# Substitutions in a minibinder against a restriction enzyme domain protein

The target is a bacterial Type I restriction enzyme R protein N-terminal domain-containing protein.

Target sequence: MRATIFDPVRRKRVALTPEEDVRQQLIKMLSQERGYPLALMTCEFSIILNGRSFRGDLVIHSREGMPVMIAECKAPYIKLTRETFDQILTYNASLGVKHILLTNGRDTYFASLNVESGKFEYKSEIPDYNELSQK

Starting binder sequence: MFDELRRQAEKYYPDDPRSLAAILDILDLAEQRPDLAAEGIVRARQFISPGQRGDGDEDVIVEDARQARENGLEYFLTGDEEAAQ

Folding the sequences together gives this model.
């Protein structure tokens, strides 16, 4: 691997792959356009909290330090489908994470958990960070 | 939360006392700063599962702890490459 990019979340240079470019563009949009704090993100993350496993390519945490959004990033040549996104939603349904995002840099799926129904609802826009706890 | 994170750090770094000490220092600082606790917690979490995905760089976590001790947890609020060097 010859090219690298600085990752402000991991605070080091990482290999610049097509998937990493998508992840870095997502980080930039979330932080610069939607107010998501870089310090509350983790990359390529896996942890067990209260007996539950949280895993994601990019994980957003609340002001209380709890995972609130899991994002999966794919290279741009990977076709995204609703079926694939529904599988991701099903996998994460029991984890208590309220927001799920899937992107390949060209297409983006986003869904939020409706607390009353217990089901994820597709959304047309990614919310600003301050709106995450409201939804 | 802090005690569970300390136990997890000890589990993941049984043979790397420098990295473990760095993570514990960050957690100690975060416990003392309610206004920035989440930032310290999240930074420490990036390194707690080094064998699965996104392995932590031992030099990175040690430098993070040094900067946090000298300049406070506010160090983690910046994303500049120069600040991370």
């Amino acid at each position: 691997m010859r090219a690298t990019i600085f990752d402000p979340v991991r605070r080091k240079r990482v290999a610049l792959t097509p998937e990493e470019d998508v992840r870095q563009q997502l980080i930039k949009m979330l932080s610069q356009e939607r107010g998501y704090p870089l310090a509350l993100m983790t990359c390529e993350f896996s942890i067990i909290l209260n007996g539950r496993s949280f895993r994601g390519d990019l994980v957003i945490h609340s002001r209380e330090g709890m995972p609130v959004m899991i994002a999966e990033c794919k290279a741009p040549y990977i076709k995204l489908t609703r079926e694939t996104f529904d599988q991701i939603l099903t996998y994460n349904a029991s984890l208590g994470v309220k927001h799920i995002l899937l992107t390949n840099g060209r297409d983006t799926y986003f869904a939020s958990l409706n607390v009353e129904s217990g089901k994820f609802e597709y959304k047309s826009e990614i919310p600003d960070y301050n709106e995450l706890s409201q939804k | 939360m802090f005690d569970e994170l300390r136990r997890q750090a000890e589990k993941y770094y049984p043979d790397d006392p420098r990295s473990l000490a760095a993570i514990l220092d960050i957690l100690d600082l975060a416990e003392q700063r309610p206004d920035l606790a989440a930032e310290g917690i999240v930074r420490a979490r990036q390194f707690i599962s080094p064998g699965q995905r996104g392995d932590g760089d031992e030099d990175v976590i040690v430098e993070d702890a040094r900067q946090a001790r000298e300049n406070g947890l506010e160090y983690f609020l910046t994303g500049d490459e120069e600040a991370a060097q």

All structures and binding effects here are model predictions, so experiments might show something different.

## M1R

Is the effect of M1R on affinity enhancing, neutral or detrimental?

Prediction: Neutral. At the binder's N-terminus, M1 only grazes target M66, and arginine finds no lasting partner. Binder Q8 also loses its hydrogen bond to the backbone of target I48, at no evident cost. The starting sequence remains the best design so far.

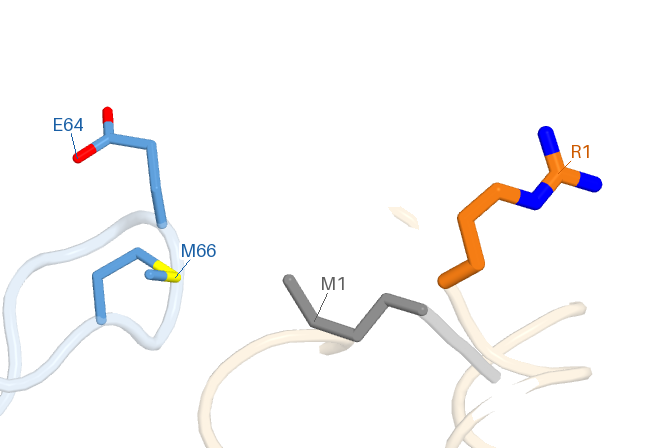
M1R near target E64 and M66, with the old side chain in gray, the new one in orange and target residues in blue. Only one of the repeated predictions is pictured each time, with dashes for its possible hydrogen bonds; the text goes by what most predictions agree on, which may be fewer bonds.

## R45M

Is the R45M design likely to gain or lose affinity for the target?

Prediction: Likely to gain affinity. In binder helix 3, R45 lies against target F45, I47 and L49 and hydrogen-bonds to the backbone of target G65. Methionine gives up that bond but keeps the hydrophobic neighbors, which probably suit a flexible, nonpolar side chain better than a charged one. Binder M1, V42 and P50 also settle against target M66, G65 and S46, respectively. R45M is carried forward.

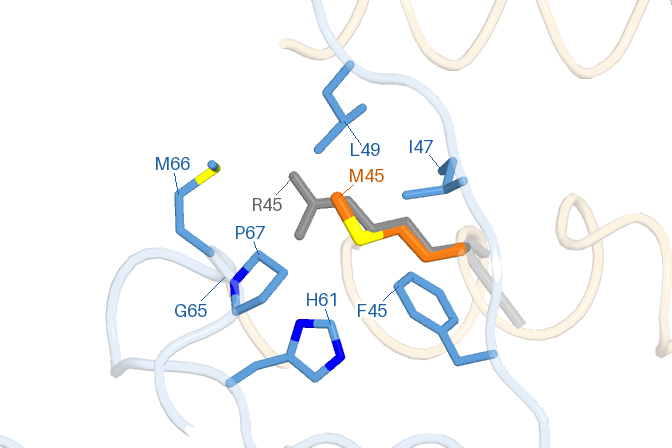
R45M among target F45, I47, L49, H61 and G65.

## E81F

Does E81F help binding, hurt it or leave it alone?

Prediction: It hurts. E81, in the binder's C-terminal loop, rests on target F6 and forms a salt bridge with target R13. Phenylalanine loses both and lies against target R11, while binder R43 loses its hydrogen bonds to the backbone of target V9 and R10. The cost may come from this wider rearrangement rather than from the salt bridge alone. E81 stays.

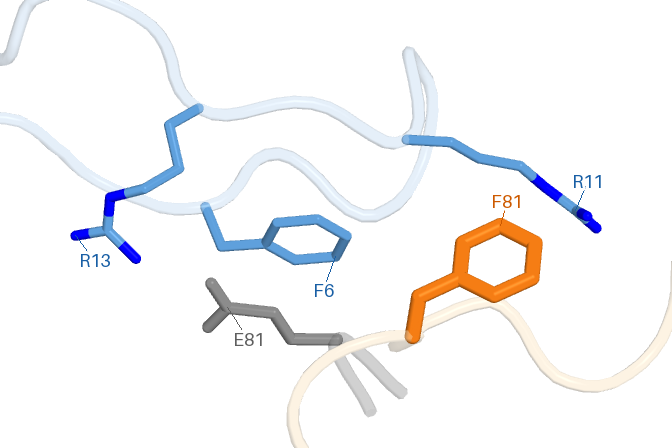
E81F with target F6, R11 and R13.

## M1W and Q8F

How should M1W with Q8F be classified: enhancing, neutral or detrimental?

Prediction: Strongly detrimental. The N-terminal tryptophan keeps methionine's contact with target M66 and reaches target L49. In helix 1, phenylalanine trades glutamine's hydrogen bond to the backbone of target I48 for packing on target I47 and I48. Binder M45 meanwhile loses target L49, so the rings may be disturbing a patch that is already well occupied. Neither substitution can be blamed alone, and both are dropped.

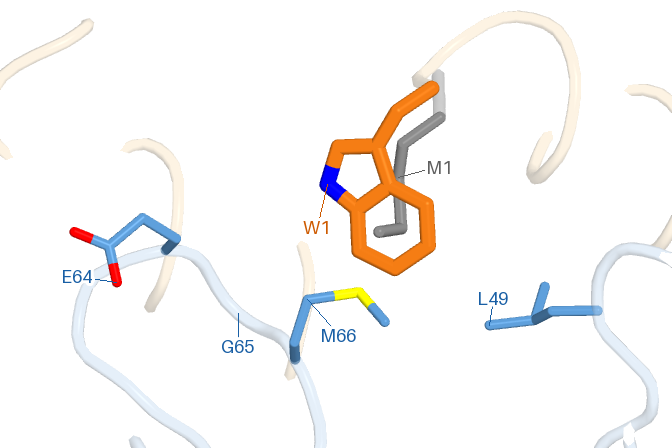
M1W with target L49, E64, G65 and M66.

## I41Y

Should we expect the I41Y design to gain or lose affinity?

Prediction: Likely neither; affinity probably holds. I41 in helix 3 only brushes target E64 and G65. The larger tyrosine sits against G65, but binder M1 loses touch with target M66, and the changes may offset each other. The best design so far still carries only R45M.

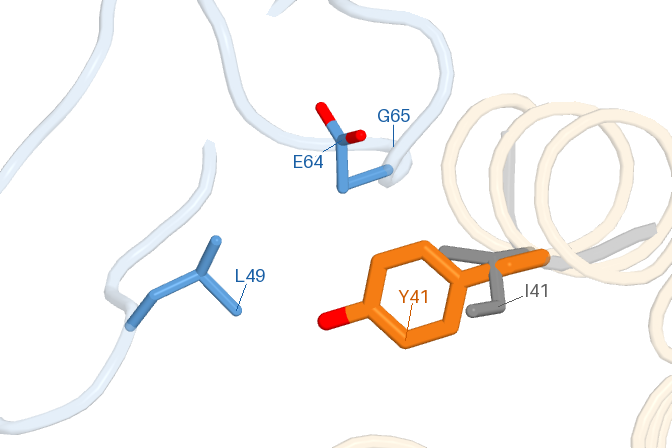
I41Y beside target L49, E64 and G65.

## Q52K

How does Q52K rate: helpful, harmful or neutral?

Prediction: Neutral. Q52 in helix 3 hydrogen-bonds to the backbone of target C43 and E44, whereas lysine makes no stable contact. Either those bonds contribute little, or new packing between binder I48 and target I47 compensates. Q52K is not kept.

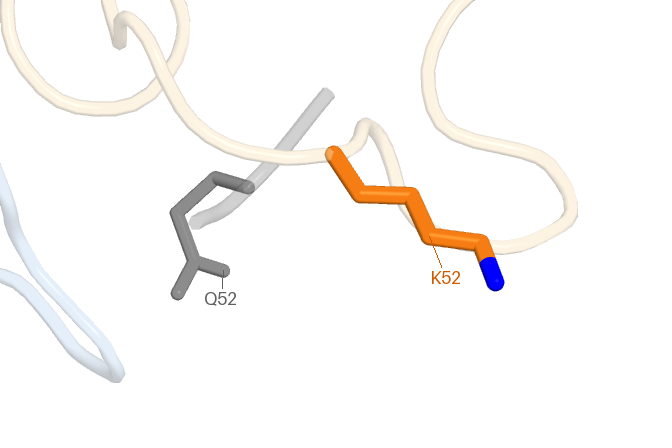
Q52K with the old binder laid onto the new pose and no target residue near enough to draw.

## Y75E

Does Y75E enhance affinity, leave it unchanged or reduce it?

Prediction: It reduces it sharply. Y75 in helix 5 both lies against target R11 and hydrogen-bonds to it. Glutamate might seem a natural partner for arginine, yet it forms no lasting contact, and binder R43 and Q46 lose bonds to the backbone of target R10 and C43. The ring probably supplies reach and a broad surface that a negative charge cannot replace. Y75 stays.

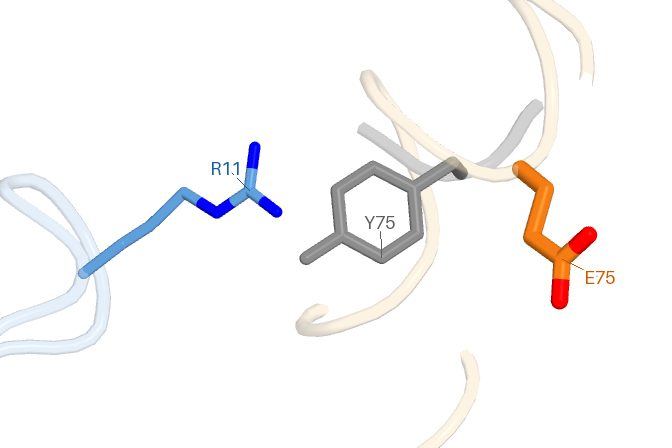
Y75E beside target R11.

## A84V

Is affinity likely to rise or fall with A84V?

Prediction: Likely to rise. Near the binder's C-terminus, A84 nestles against target F6 and R11, and valine keeps the same partners. Its extra methyl groups plausibly fill the space beside the aromatic ring and the arginine's aliphatic stem more fully. A84V joins R45M in the best design so far.

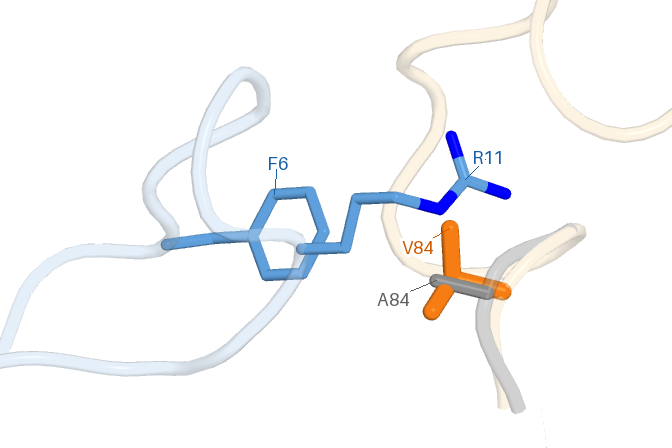
A84V with target F6 and R11.

## A68L and V84A

Do A68L and V84A together help, hurt or make no difference?

Prediction: They hurt badly. Binder position 68, in helix 4, has no steady target contact as alanine or leucine. Alanine at loop position 84 still meets target F6 and R11, but gives back valine's bulk. The size of the loss suggests that leucine adds a cost, perhaps within the binder's fold, though the contacts do not show one. Neither is kept.

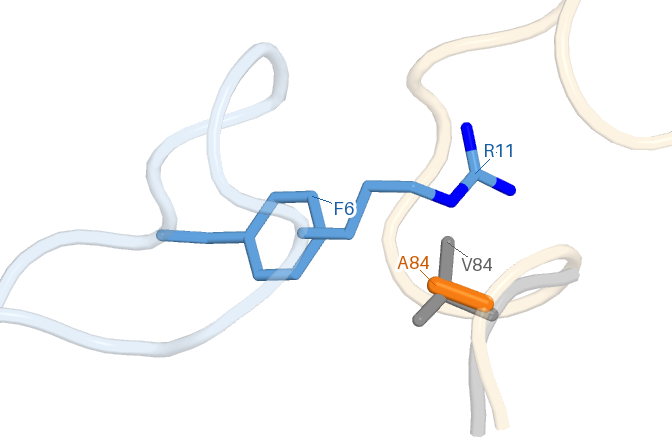
V84A with target F6 and R11.

## M45R

Would you call M45R enhancing, neutral or detrimental?

Prediction: Detrimental. Returning arginine to helix 3 restores the hydrogen bond to the backbone of target G65 and retains target F45 and I47. However, contact with target L49 disappears, as does binder V42's packing on target G65. This supports the inference that nonpolar coverage is worth more here than the hydrogen bond. M45 stays.

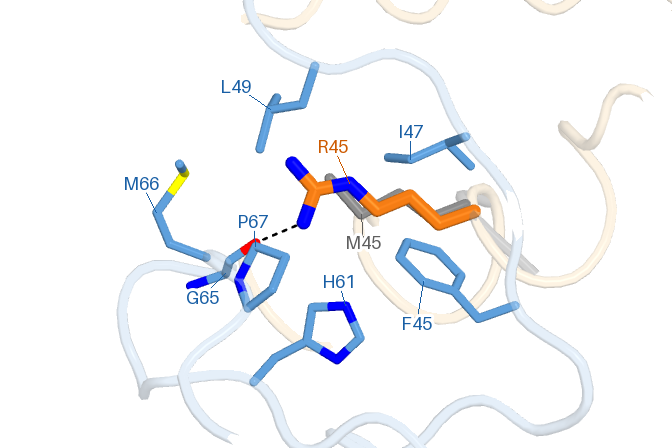
M45R among target F45, I47, L49, H61 and G65.

## E39Y

Is the E39Y design likely to bind more tightly or more weakly?

Prediction: Likely more weakly. Both side chains at this helix 3 position rest on target A39 and L40. Farther along the helix, binder M45 loses target I47, and binder S49 loses its bond to the backbone of target S46. The bulky ring may nudge the helix out of place. E39 stays.

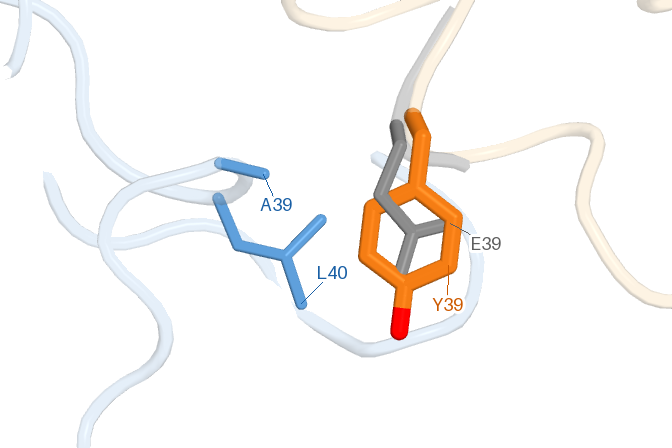
E39Y against target A39 and L40.

## I48V

Does I48V in the binder help, hurt or do neither?

Prediction: Neither. Isoleucine and valine at this helix 3 position both just skim target I47, so trimming a carbon probably removes little from the interface. The best design so far is unchanged.

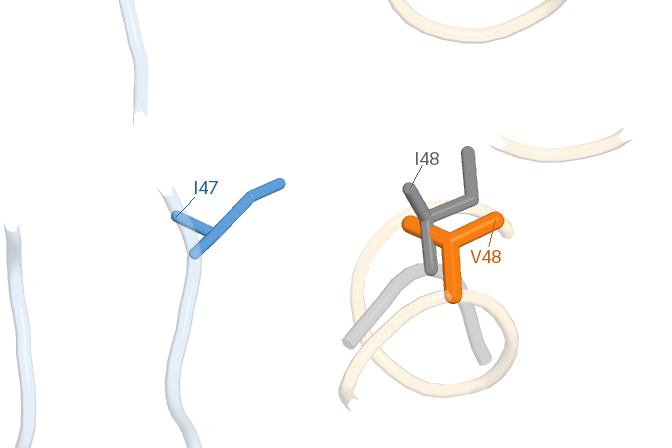
Binder I48V near target I47.

## F76Y and E81N

Is the combined effect of F76Y and E81N enhancing, neutral or detrimental?

Prediction: Detrimental. In helix 5, either ring at position 76 makes only glancing contact with target R11 and A39. In the loop, asparagine loses glutamate's packing and its salt bridge to target R13, merely brushing target F6 and P8. Target R11 also loses its salt bridge to binder D64 and its bond to the backbone of binder T78. A loosened polar network could explain the result, but the substitutions are not separated, and both are dropped.

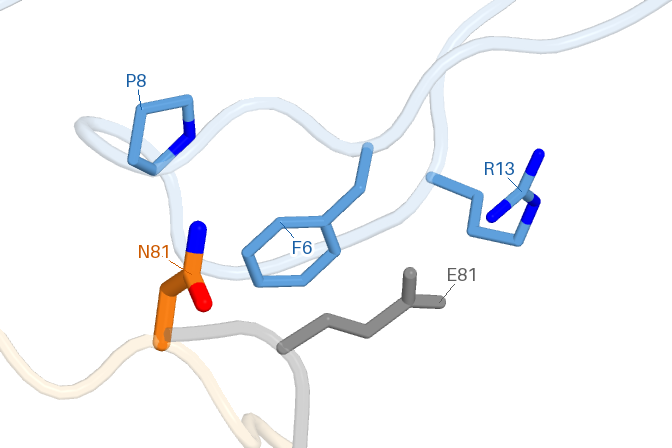
E81N with target F6, P8 and R13.

## D64V and V84A

Is a design with D64V and V84A likely to gain or lose affinity?

Prediction: Likely to lose affinity. D64 in helix 4 forms a salt bridge with target R11, which valine cannot make. At loop position 84, alanine keeps target F6 but loses R11. Both changes withdraw contact from the same arginine, although undoing A84V might account for the loss by itself. Neither is carried forward.

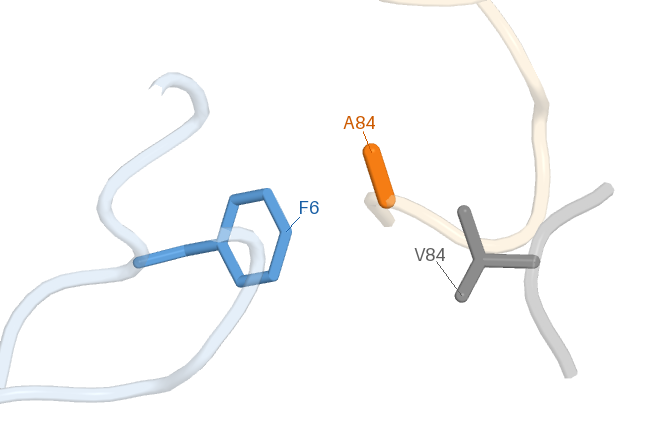
V84A near target F6, with the old binder laid onto the new pose.

## R43L

Is R43L a help, a hindrance or neutral?

Prediction: Neutral. R43 in helix 3 hydrogen-bonds to the backbone of target V9 and R10, but also lies against the positively charged target R11. Leucine holds none of these contacts, and the salt bridge from binder D57 to target K12 goes too. Relief from charge repulsion may balance the losses. R43 stays.

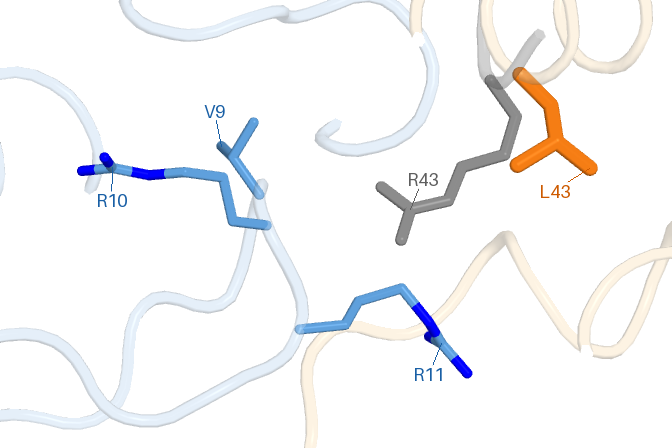
R43L with target V9, R10 and R11.

## A38L and S49D

Which describes A38L with S49D: enhancing, neutral or detrimental?

Prediction: Strongly detrimental. In helix 3, A38 fits against target R63 and E64, and S49 hydrogen-bonds to the backbone of target S46. The new design cannot be placed reliably on the target, so its contacts are unknown. Leucine may crowd a small space, or aspartate may be a poor stand-in for serine's hydroxyl, but both ideas are conjecture. The pair is dropped.

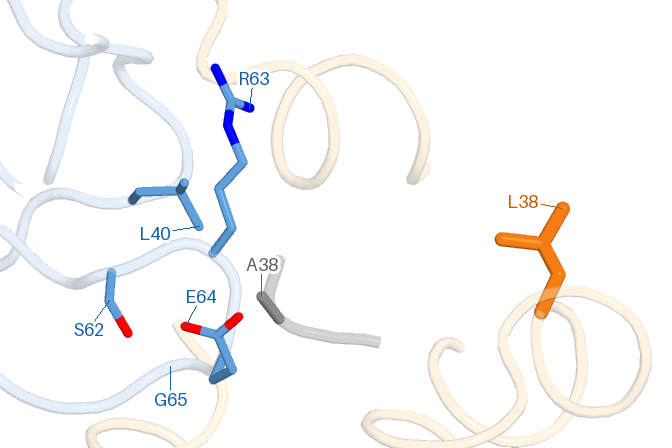
A38L laid onto the earlier design's pose, near target L40, R63 and E64.

## E81Y

Would the E81Y design be expected to gain or lose affinity?

Prediction: Likely neither; affinity probably holds. Tyrosine leaves this loop position's partners, target F6 and R13, and only grazes target K28, Q32 and L38. The backbones of binder Y75 and T78 lose bonds to target R11, while binder Q46 gains packing on target R10 and binder G51 gains a backbone bond to target E44. These gains may compensate, and the salt bridge to target R13 appears not to be indispensable. E81 is retained.

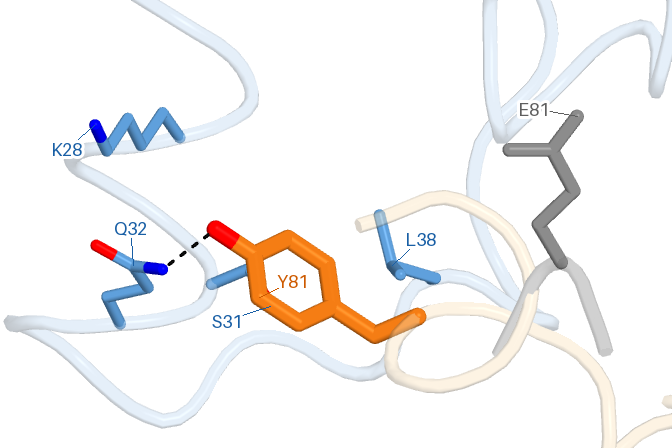
E81Y near target K28, S31, Q32 and L38, with the old binder laid onto the new pose.

## P50Q and Q52N

Do P50Q and Q52N help, hurt or leave binding as it is?

Prediction: They help. In helix 3, P50 lightly touches target S46, while its glutamine replacement brushes target R10. Binder Q52 rests on target E44, while asparagine only skims target S46. Binder I48 gains packing on target I47, but the contacts explain little. Removing proline may let the helix adopt a better shape, though neither substitution is tested alone. Both are carried forward.

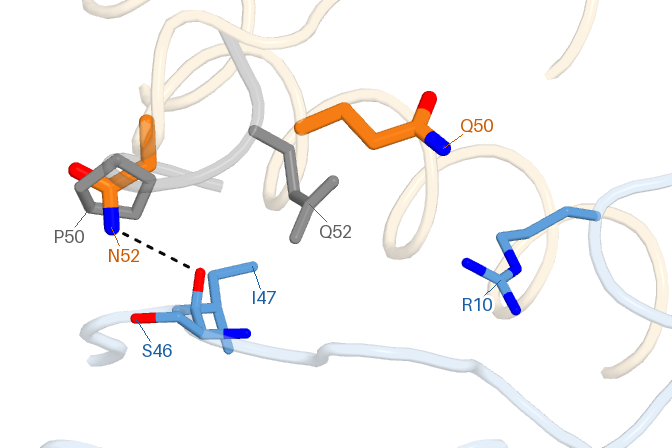
P50Q and Q52N near target R10, S46 and I47, with the old binder laid onto the new pose.

## R45M, P50Q, Q52N and A84V together

The best design overall carries these four substitutions. It is predicted to bind far better than the starting design, and its interface is modelled with confidence.

Final binder sequence: MFDELRRQAEKYYPDDPRSLAAILDILDLAEQRPDLAAEGIVRAMQFISQGNRGDGDEDVIVEDARQARENGLEYFLTGDEEAVQ

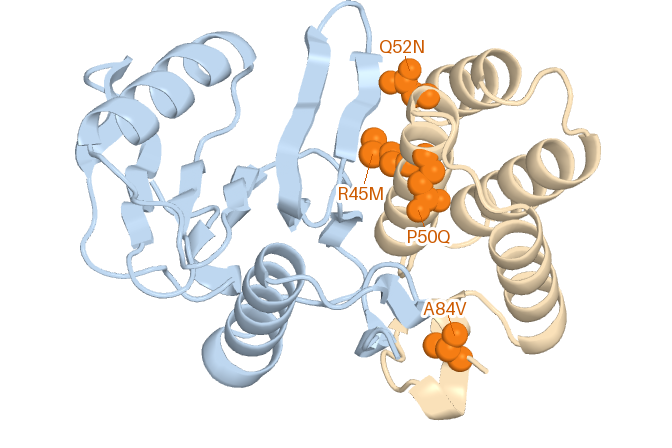
The whole final complex, with the target in pale blue, the binder in pale orange and the side chains changed by R45M, P50Q, Q52N and A84V as orange spheres.

So what does this target want from a binder? Along binder helix 3, the predictions favor nonpolar side chains that fit without crowding: methionine at 45 against target F45, I47 and L49, with binder V42 and I48 packing nearby. Polar Q46 and S49 of the binder add hydrogen bonds to the target's backbone, and glutamine at 50 with asparagine at 52 is favored as a pair.

Around target F6 and R11, the predictions favor tyrosine over glutamate at binder position 75 and valine over alanine at 84. The binder's acidic D57, D64 and E81 pair with target K12, R11 and R13, respectively, although no single salt bridge is shown to be essential.

The predictions disfavor arginine at binder position 45, glutamate at 75, tyrosine at 39 and phenylalanine at 81. They also weigh against F76Y with E81N and D64V with V84A, and strongly against M1W with Q8F, A38L with S49D, and A68L with V84A.